Reading a nanobody interface on a histone acetyltransferase

The surface this nanobody covers is a largely hydrophobic patch of helices and loops near the end of an arachnid histone acetyltransferase sequence, which may be a single domain of the enzyme.

Target: MVKGHYLCIKLDVKDHKLYCQNLCLMAKLFLDHKTLYFDVEPFLFYVLTECDKHGAHLVGYFSKEKESPDGNNVACILTLPPYQRKGFGKFLIAFSYELTKKEHAIGSPEKPLSYLGKLSYRSYGSWVIMDILKGYRGALSVKGLSHMSSITQCDIISTF

Starting nanobody: QVQLVESGGGLVQPGGSLRLSCAASGFTDDYGVMGWFRQDPGKEREFVAALMLGVPLRAYADSVKGRFTISRDNAKNTLYLQMNNPKPEDTAVYYCARLTLRKTSKGYELVDYWGQGTQVTVSS

Predicted complex (target, then binder):
Amino acid sequence: MVKGHYLCIKLDVKDHKLYCQNLCLMAKLFLDHKTLYFDVEPFLFYVLTECDKHGAHLVGYFSKEKESPDGNNVACILTLPPYQRKGFGKFLIAFSYELTKKEHAIGSPEKPLSYLGKLSYRSYGSWVIMDILKGYRGALSVKGLSHMSSITQCDIISTF
Amino acid sequence: QVQLVESGGGLVQPGGSLRLSCAASGFTDDYGVMGWFRQDPGKEREFVAALMLGVPLRAYADSVKGRFTISRDNAKNTLYLQMNNPKPEDTAVYYCARLTLRKTSKGYELVDYWGQGTQVTVSS
Repeated sequence: MVKGHYLCIKLDVKDHKLYCQNLCLMAKLFLDHKTLYFDVEPFLFYVLTECDKHGAHLVGYFSKEKESPDGNNVACILTLPPYQRKGFGKFLIAFSYELTKKEHAIGSPEKPLSYLGKLSYRSYGSWVIMDILKGYRGALSVKGLSHMSSITQCDIISTF
Repeated sequence: QVQLVESGGGLVQPGGSLRLSCAASGFTDDYGVMGWFRQDPGKEREFVAALMLGVPLRAYADSVKGRFTISRDNAKNTLYLQMNNPKPEDTAVYYCARLTLRKTSKGYELVDYWGQGTQVTVSS
């Protein structure tokens, strides 16, 4: 549960190219599979900050392709170490799926995920499935779960 | 020969306690969801509580939260529902359920298994 003055900011790369590039370079320190740092224009960045009298301090972020041919709703996602295991990762994941629902789509994060990323996505998926099952009457399918949640069928299966 | 067998139902006074058990047998996997549902005559079956196997996640209906506790003894493959401070509106047939995946030639399908139910009556 996030308390206090937190703000999630959508950044269009046109207005913040250097910041987004630096964010990608910083993220490489934590994400072994990250390979793209300079060509950030195809992406939107959603940045979570903790705001106080000294300014906005980075908590974590995710990036998203403006047009994803593979159906990815997240390209890169990171929660900084001081903020890990406090619910911020799940918040970012939830936010990405709310965007996907508003797009009337079904999506999945770009793979591979980090170890912490795998745990966070399984935790989120488990919570969503259990919430849906509160209304279960014996007529729900993997496809149905996928449509209600915007989580892919493969990711639903993997959460079990 | 998968099977879910409920036990422990009966008559209980308001404010007392009752513990339901569900013995599971014949399952070859240890993943999915196990839970309790209940049904009054003439009404639709409603969710009571569930847990997901292999993950420390439990869910409760708002009407029982804080009063009922779901748990599982993994060694005995037995699911429990501890019903503390029951109210007359908790009177129902309680069903144990297991929701899991079954691999088929076309992929995975969601499969549910149900017990036959056990009556719980909360009377003044």

Nothing here is measured; every structure and effect is a computed prediction. Numbering runs sequentially along each chain and follows no antibody scheme. Each candidate is made from, and compared with, the working design, the best so far. Replaced residues always belong to the binder, and the partners they touch to the target.

Q: In CDR3, Arg102 has no consistent partner, while Asp112 lies against target Tyr136 and hydrogen-bonds to it. Is the R102K, D112R candidate worse at binding?

A: Yes, it is predicted to be worse. Lys102 still has no partner, and Arg112 trades Tyr136 for a hydrogen bond to the Gly138 backbone. Leaving the aromatic ring may be the cost.

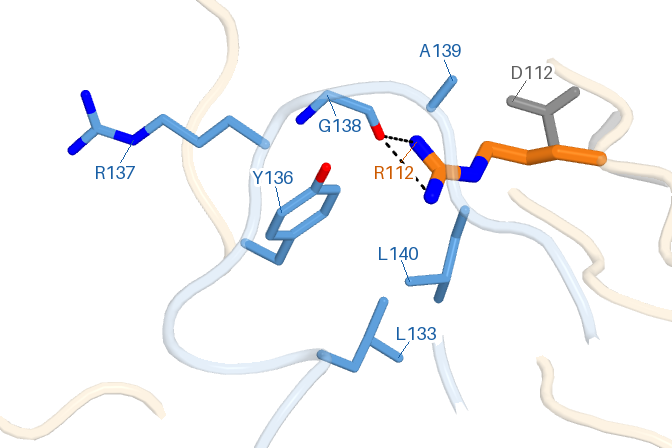
D112R near target Tyr136 and Gly138, with the old side chain gray, the new one orange and target residues blue. Throughout, dashed lines are the polar contacts of just the one model drawn; the description keeps to bonds found in a majority of the models.

Q: Ala50 in CDR2 touches Met130, and Leu101 in CDR3 touches Ile157 and Phe160. Do A50H and L101Y damage binding?

A: They do; predicted binding suffers badly. The nanobody cannot be reliably placed on the target. Either new ring might crowd the interface.

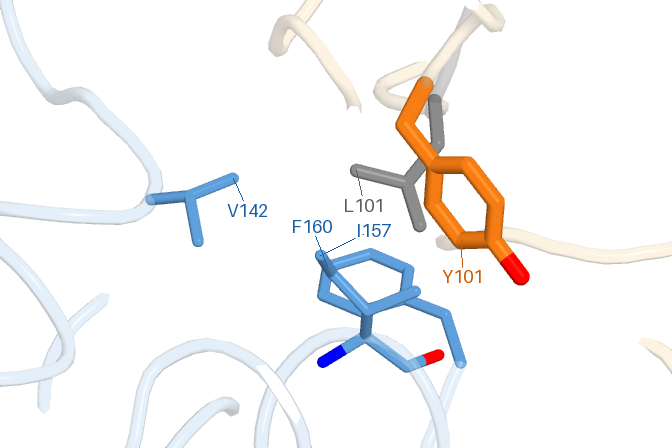
L101Y laid onto the earlier design's pose, beside target Val142, Ile157 and Phe160.

Q: Gly32 in CDR1 grazes Phe160, and Met52 in CDR2 rests against helical Ser126, Ile129 and Met130. Does the G32V, M52L candidate outperform the working design?

A: No, it is predicted to underperform by a wide margin. No dependable binding geometry emerges. Branched side chains may fit poorly where glycine and flexible methionine sit, though either replacement could be responsible.

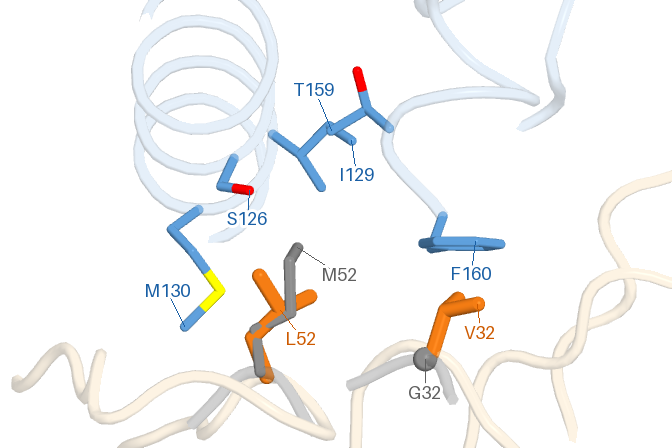
M52L and G32V with target Ser126, Ile129, Met130 and Phe160.

Q: Leu101 meets Ile157 and Phe160, and Asp112 hydrogen-bonds to Tyr136. With L101H and D112Q, would the nanobody lose grip?

A: Yes, its modelled grip loosens. Both new residues keep the old partners, and contacts are added elsewhere, so the contacts do not explain the drop. Polar histidine may suit the hydrophobic pair less well than leucine.

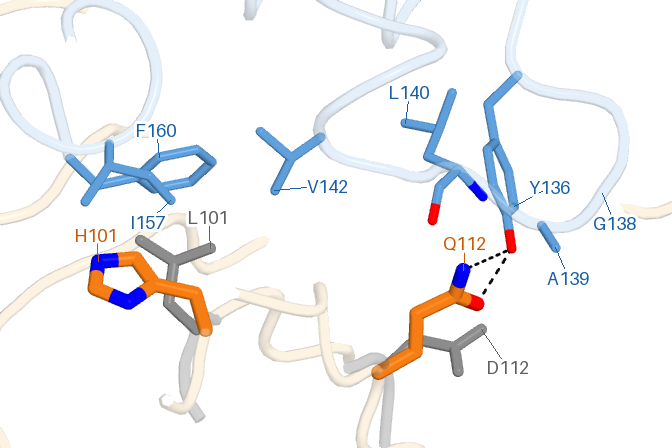
L101H and D112Q with target Tyr136, Ile157 and Phe160.

Q: Tyr31 in CDR1 shares Phe160 with Leu101, which also touches Ile157. Do Y31V and L101R reduce binding?

A: Yes, predicted binding falls. Both keep their partners, and Arg101 adds a hydrogen bond to the Phe160 backbone. That bond may not repay placing a charge among hydrophobic groups, or shrinking residue 31.

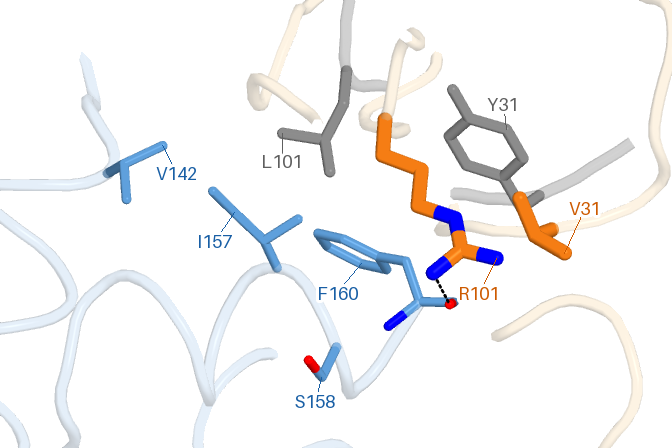
L101R and Y31V beside target Ile157 and Phe160.

Q: Leu57 in CDR2 contacts Ser126 and Met130, and Leu99 in CDR3 contacts Leu133 and Tyr136. Do L57Y and L99I improve or worsen binding?

A: They improve predicted binding, and both enter the working design. Tyr57 lies against Met130, Ile99 keeps the leucine's partners, and binder Met52 and Val55 gain target Thr159 and Ser126 respectively. Aromatic rings pair well with methionine, which may help CDR2 settle, but neither replacement is tested alone.

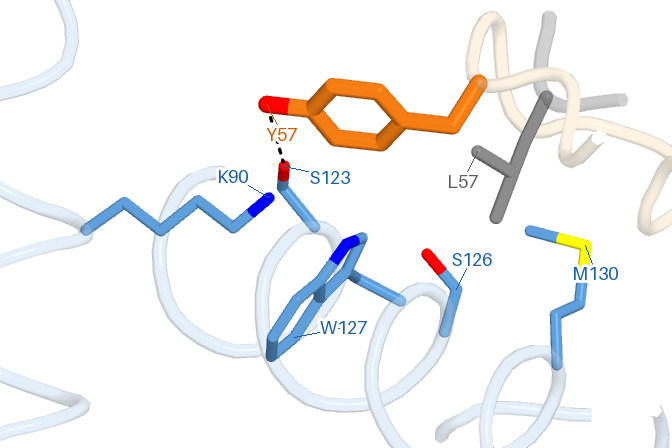
L57Y with target Ser126, Trp127 and Met130.

Q: Tyr31 leans on Phe160, and Tyr108 in CDR3 on Ile157. Do Y31W and Y108I harm binding?

A: They do; computed binding suffers. Each keeps its partner, but the recently gained CDR2 contacts with Thr159 and Ser126 disappear. The altered sizes may subtly change how the nanobody sits.

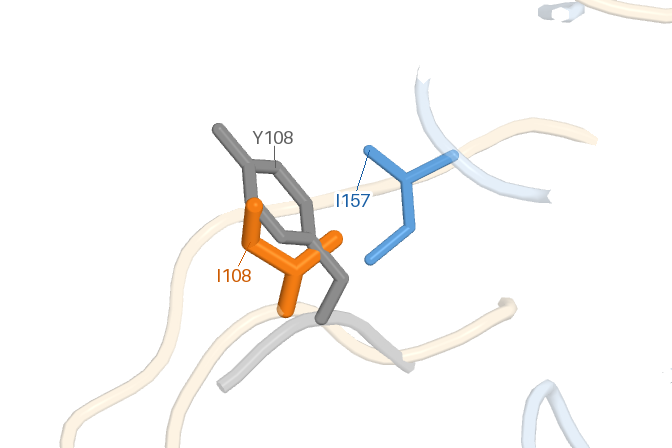
Y108I beside target Ile157.

Q: Ala59 in CDR2 only brushes Met130 and Lys134, as Thr100 in CDR3 does Phe160. Is it fair to say that A59P with T100E beats the working design?

A: No, it falls short in the prediction. Pro59 sits more closely against Met130 and Lys134, but Glu100 finds no lasting partner and binder Met52 loses Ile129 and Thr159. Proline may strain the backbone, or the new charge may be unwelcome.

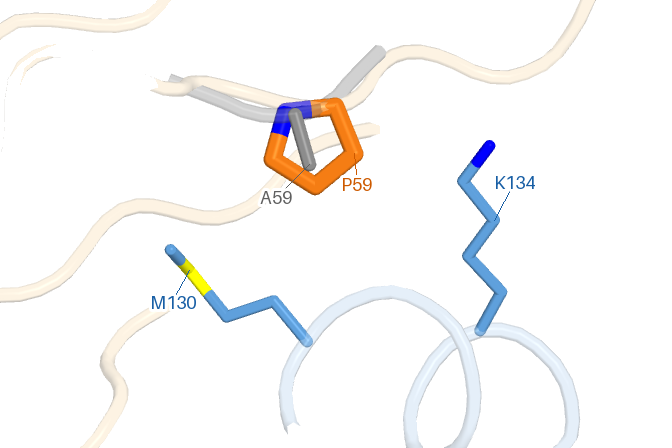
A59P with target Met130 and Lys134.

Q: Leu51 in CDR2 scarcely reaches Met130, and Asp112 hydrogen-bonds to Tyr136. Would L51F and D112M loosen the nanobody's grip?

A: No, its predicted grip tightens, and both replacements are carried forward. Phe51 remains marginal, while Met112 gives up the hydrogen bond and nestles against Tyr136 and Leu140. This target loop plausibly rewards hydrophobic cover, although Phe51 could contribute by reshaping CDR2.

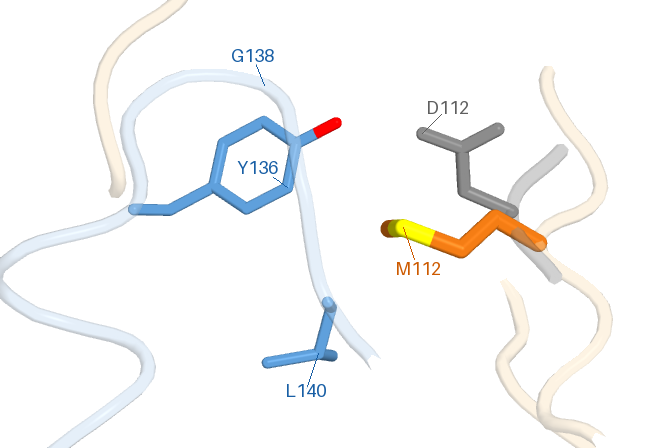
D112M with target Tyr136, Gly138 and Leu140.

Q: Tyr57 now touches Trp127 and Met130, and Met112 touches Tyr136 and Leu140. Do the reversions Y57L and M112D reduce binding?

A: Yes, they are predicted to reduce it. Leu57 exchanges Trp127 for Ser126, and Asp112 recovers its hydrogen bond but loses Leu140. At least one of the two larger side chains therefore seems to matter.

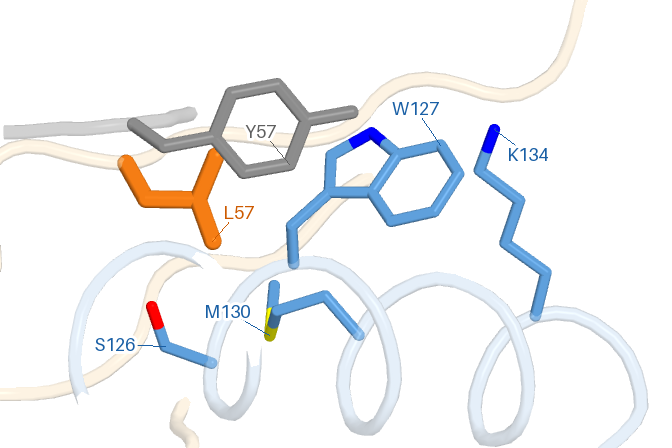
Y57L with target Ser126, Trp127 and Met130.

Q: Ala59 now sits against Met130, and Glu109 in CDR3 skims Val142. Do A59H and E109I help or hurt binding?

A: They hurt predicted binding greatly. His59 hydrogen-bonds to Lys90 and touches Trp127, while Ile109 meets Ala139, Leu140 and Ser141. The nanobody shifts, and its framework residues Phe37 and Phe47 lose their hold on target Leu133, Lys134 and Tyr136, probably outweighing the gains.

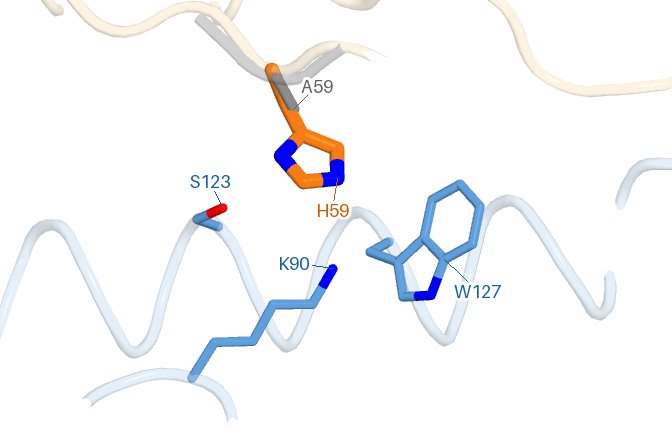
A59H with target Lys90, Ser123 and Trp127, the old binder laid onto the new pose.

Q: Ile99 now contacts Leu133 and Phe160, and Tyr108 contacts Ile157. Is the I99L, Y108R candidate a worse binder?

A: No, the two are comparable in the prediction, and the working design stays. Both positions keep their partners, and binder Glu109 gains a hydrogen bond to the Val142 backbone. Leucine and isoleucine look interchangeable here, and arginine's long stem may stand in for the ring, unless opposing effects cancel.

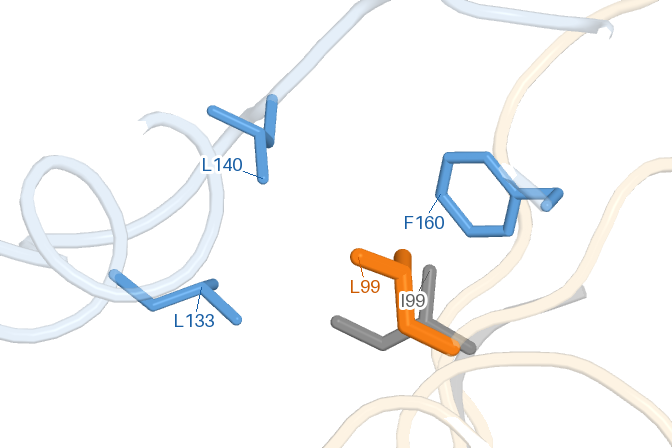
I99L with target Leu133, Leu140 and Phe160.

Q: Tyr108 touches Ile157, while nearby Leu110 is tucked among Leu140, Ser141, Val142 and Phe160. Do Y108F and L110E damage binding?

A: They do, severely, in the prediction. No trustworthy placement remains. Burying a carboxylate in this hydrophobic pocket is a likelier cause than removing a hydroxyl, though the two are not separated.

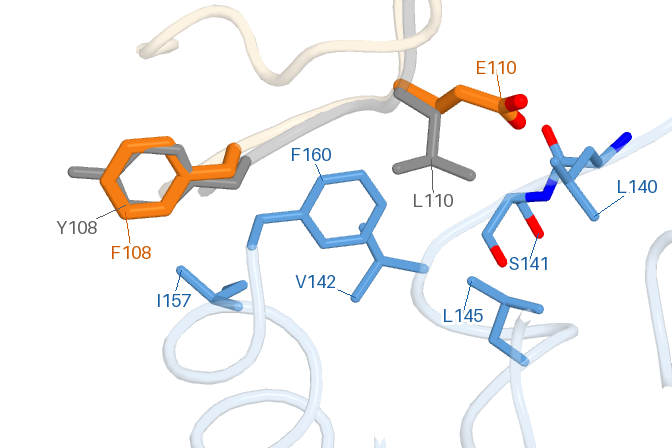
L110E and Y108F laid onto the earlier design's pose, with target Leu140, Val142, Ile157 and Phe160.

Q: Ala50 now just grazes Met130, and Leu101 still meets Ile157 and Phe160. Does A50F with L101Y outperform the working design?

A: No, its predicted binding is far poorer, and its position on the target is uncertain. Both candidates with Tyr101 also put a ring at position 50, so crowding at either site could explain them.

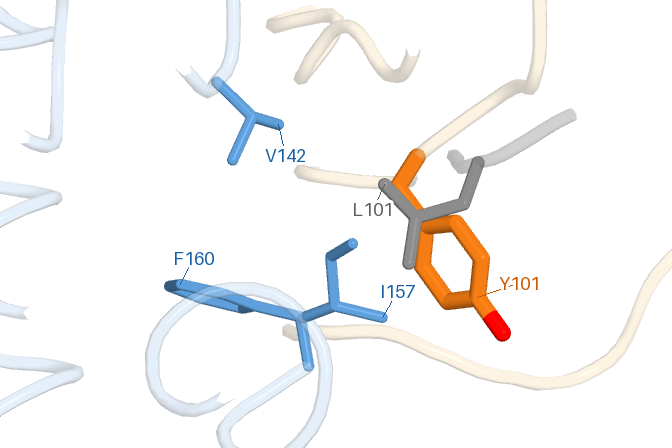
L101Y beside target Val142, Ile157 and Phe160.

Q: Ala59 touches Met130, and Ile99 touches Leu133 and Phe160. Would an A59V, I99Y candidate lose grip?

A: Yes, its modelled grip loosens sharply. Val59 keeps Met130, but Tyr99 retains only Leu133, and binder Phe37 and Phe47 lose Tyr136 and Leu133 respectively. Extra bulk may prop the framework away from the target.

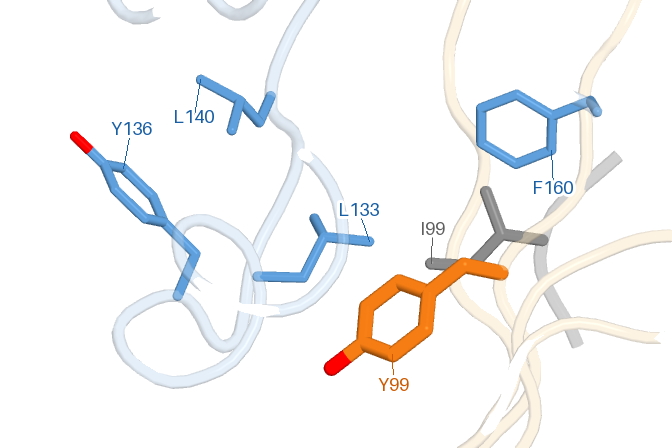
I99Y with target Leu133, Tyr136 and Phe160.

Q: Ala59 rests on Met130, and Leu110 lies among Leu140, Ser141, Val142 and Phe160. Do A59M and L110F improve or worsen binding?

A: They worsen predicted binding greatly. Met59 spreads to Ser126 and Trp127, and Phe110 reaches Ile129, Leu133, Leu145 and Ile156, yet the same framework contacts with Tyr136 and Leu133 vanish. Richer local contact seems to come at the expense of the overall fit.

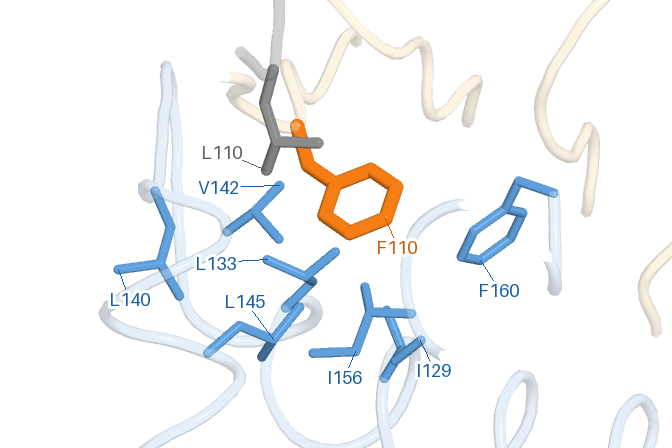
L110F with target Ile129, Leu133, Val142, Leu145 and Phe160.

The best design carries L51F, L57Y, L99I and D112M. It is predicted to bind far better than the start, with a confidently modelled interface.

Final nanobody: QVQLVESGGGLVQPGGSLRLSCAASGFTDDYGVMGWFRQDPGKEREFVAAFMLGVPYRAYADSVKGRFTISRDNAKNTLYLQMNNPKPEDTAVYYCARITLRKTSKGYELVMYWGQGTQVTVSS

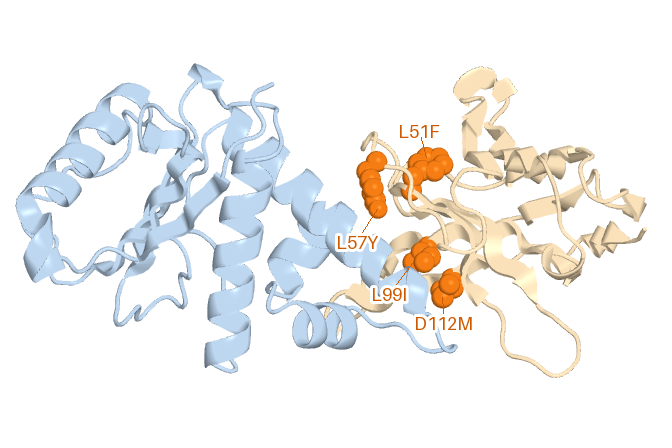
The final complex, with the target pale blue, the binder pale orange and side chains that differ from the start as orange spheres.

The predictions favor hydrophobic side chains of closely matched size. On the binder, that means tyrosine at 57 against target Trp127 and Met130, methionine at 112 across Tyr136 and Leu140, isoleucine or leucine at 99 against Leu133, and leucines at 101 and 110 around Phe160. They also favor keeping binder Tyr31, Gly32 and Met52, small alanines at 50 and 59, and the framework's Phe37, Phe47 and Trp114 against the target stretch from Leu133 to Tyr136.

Because replacements come in pairs, single-position lessons remain inferences. Still, the predictions disfavor polar or charged residues at binder positions 101 and 110, rings at 50, 99, 101 and 110, extra bulk at 59, and new contacts that come with a loss of the framework's hold.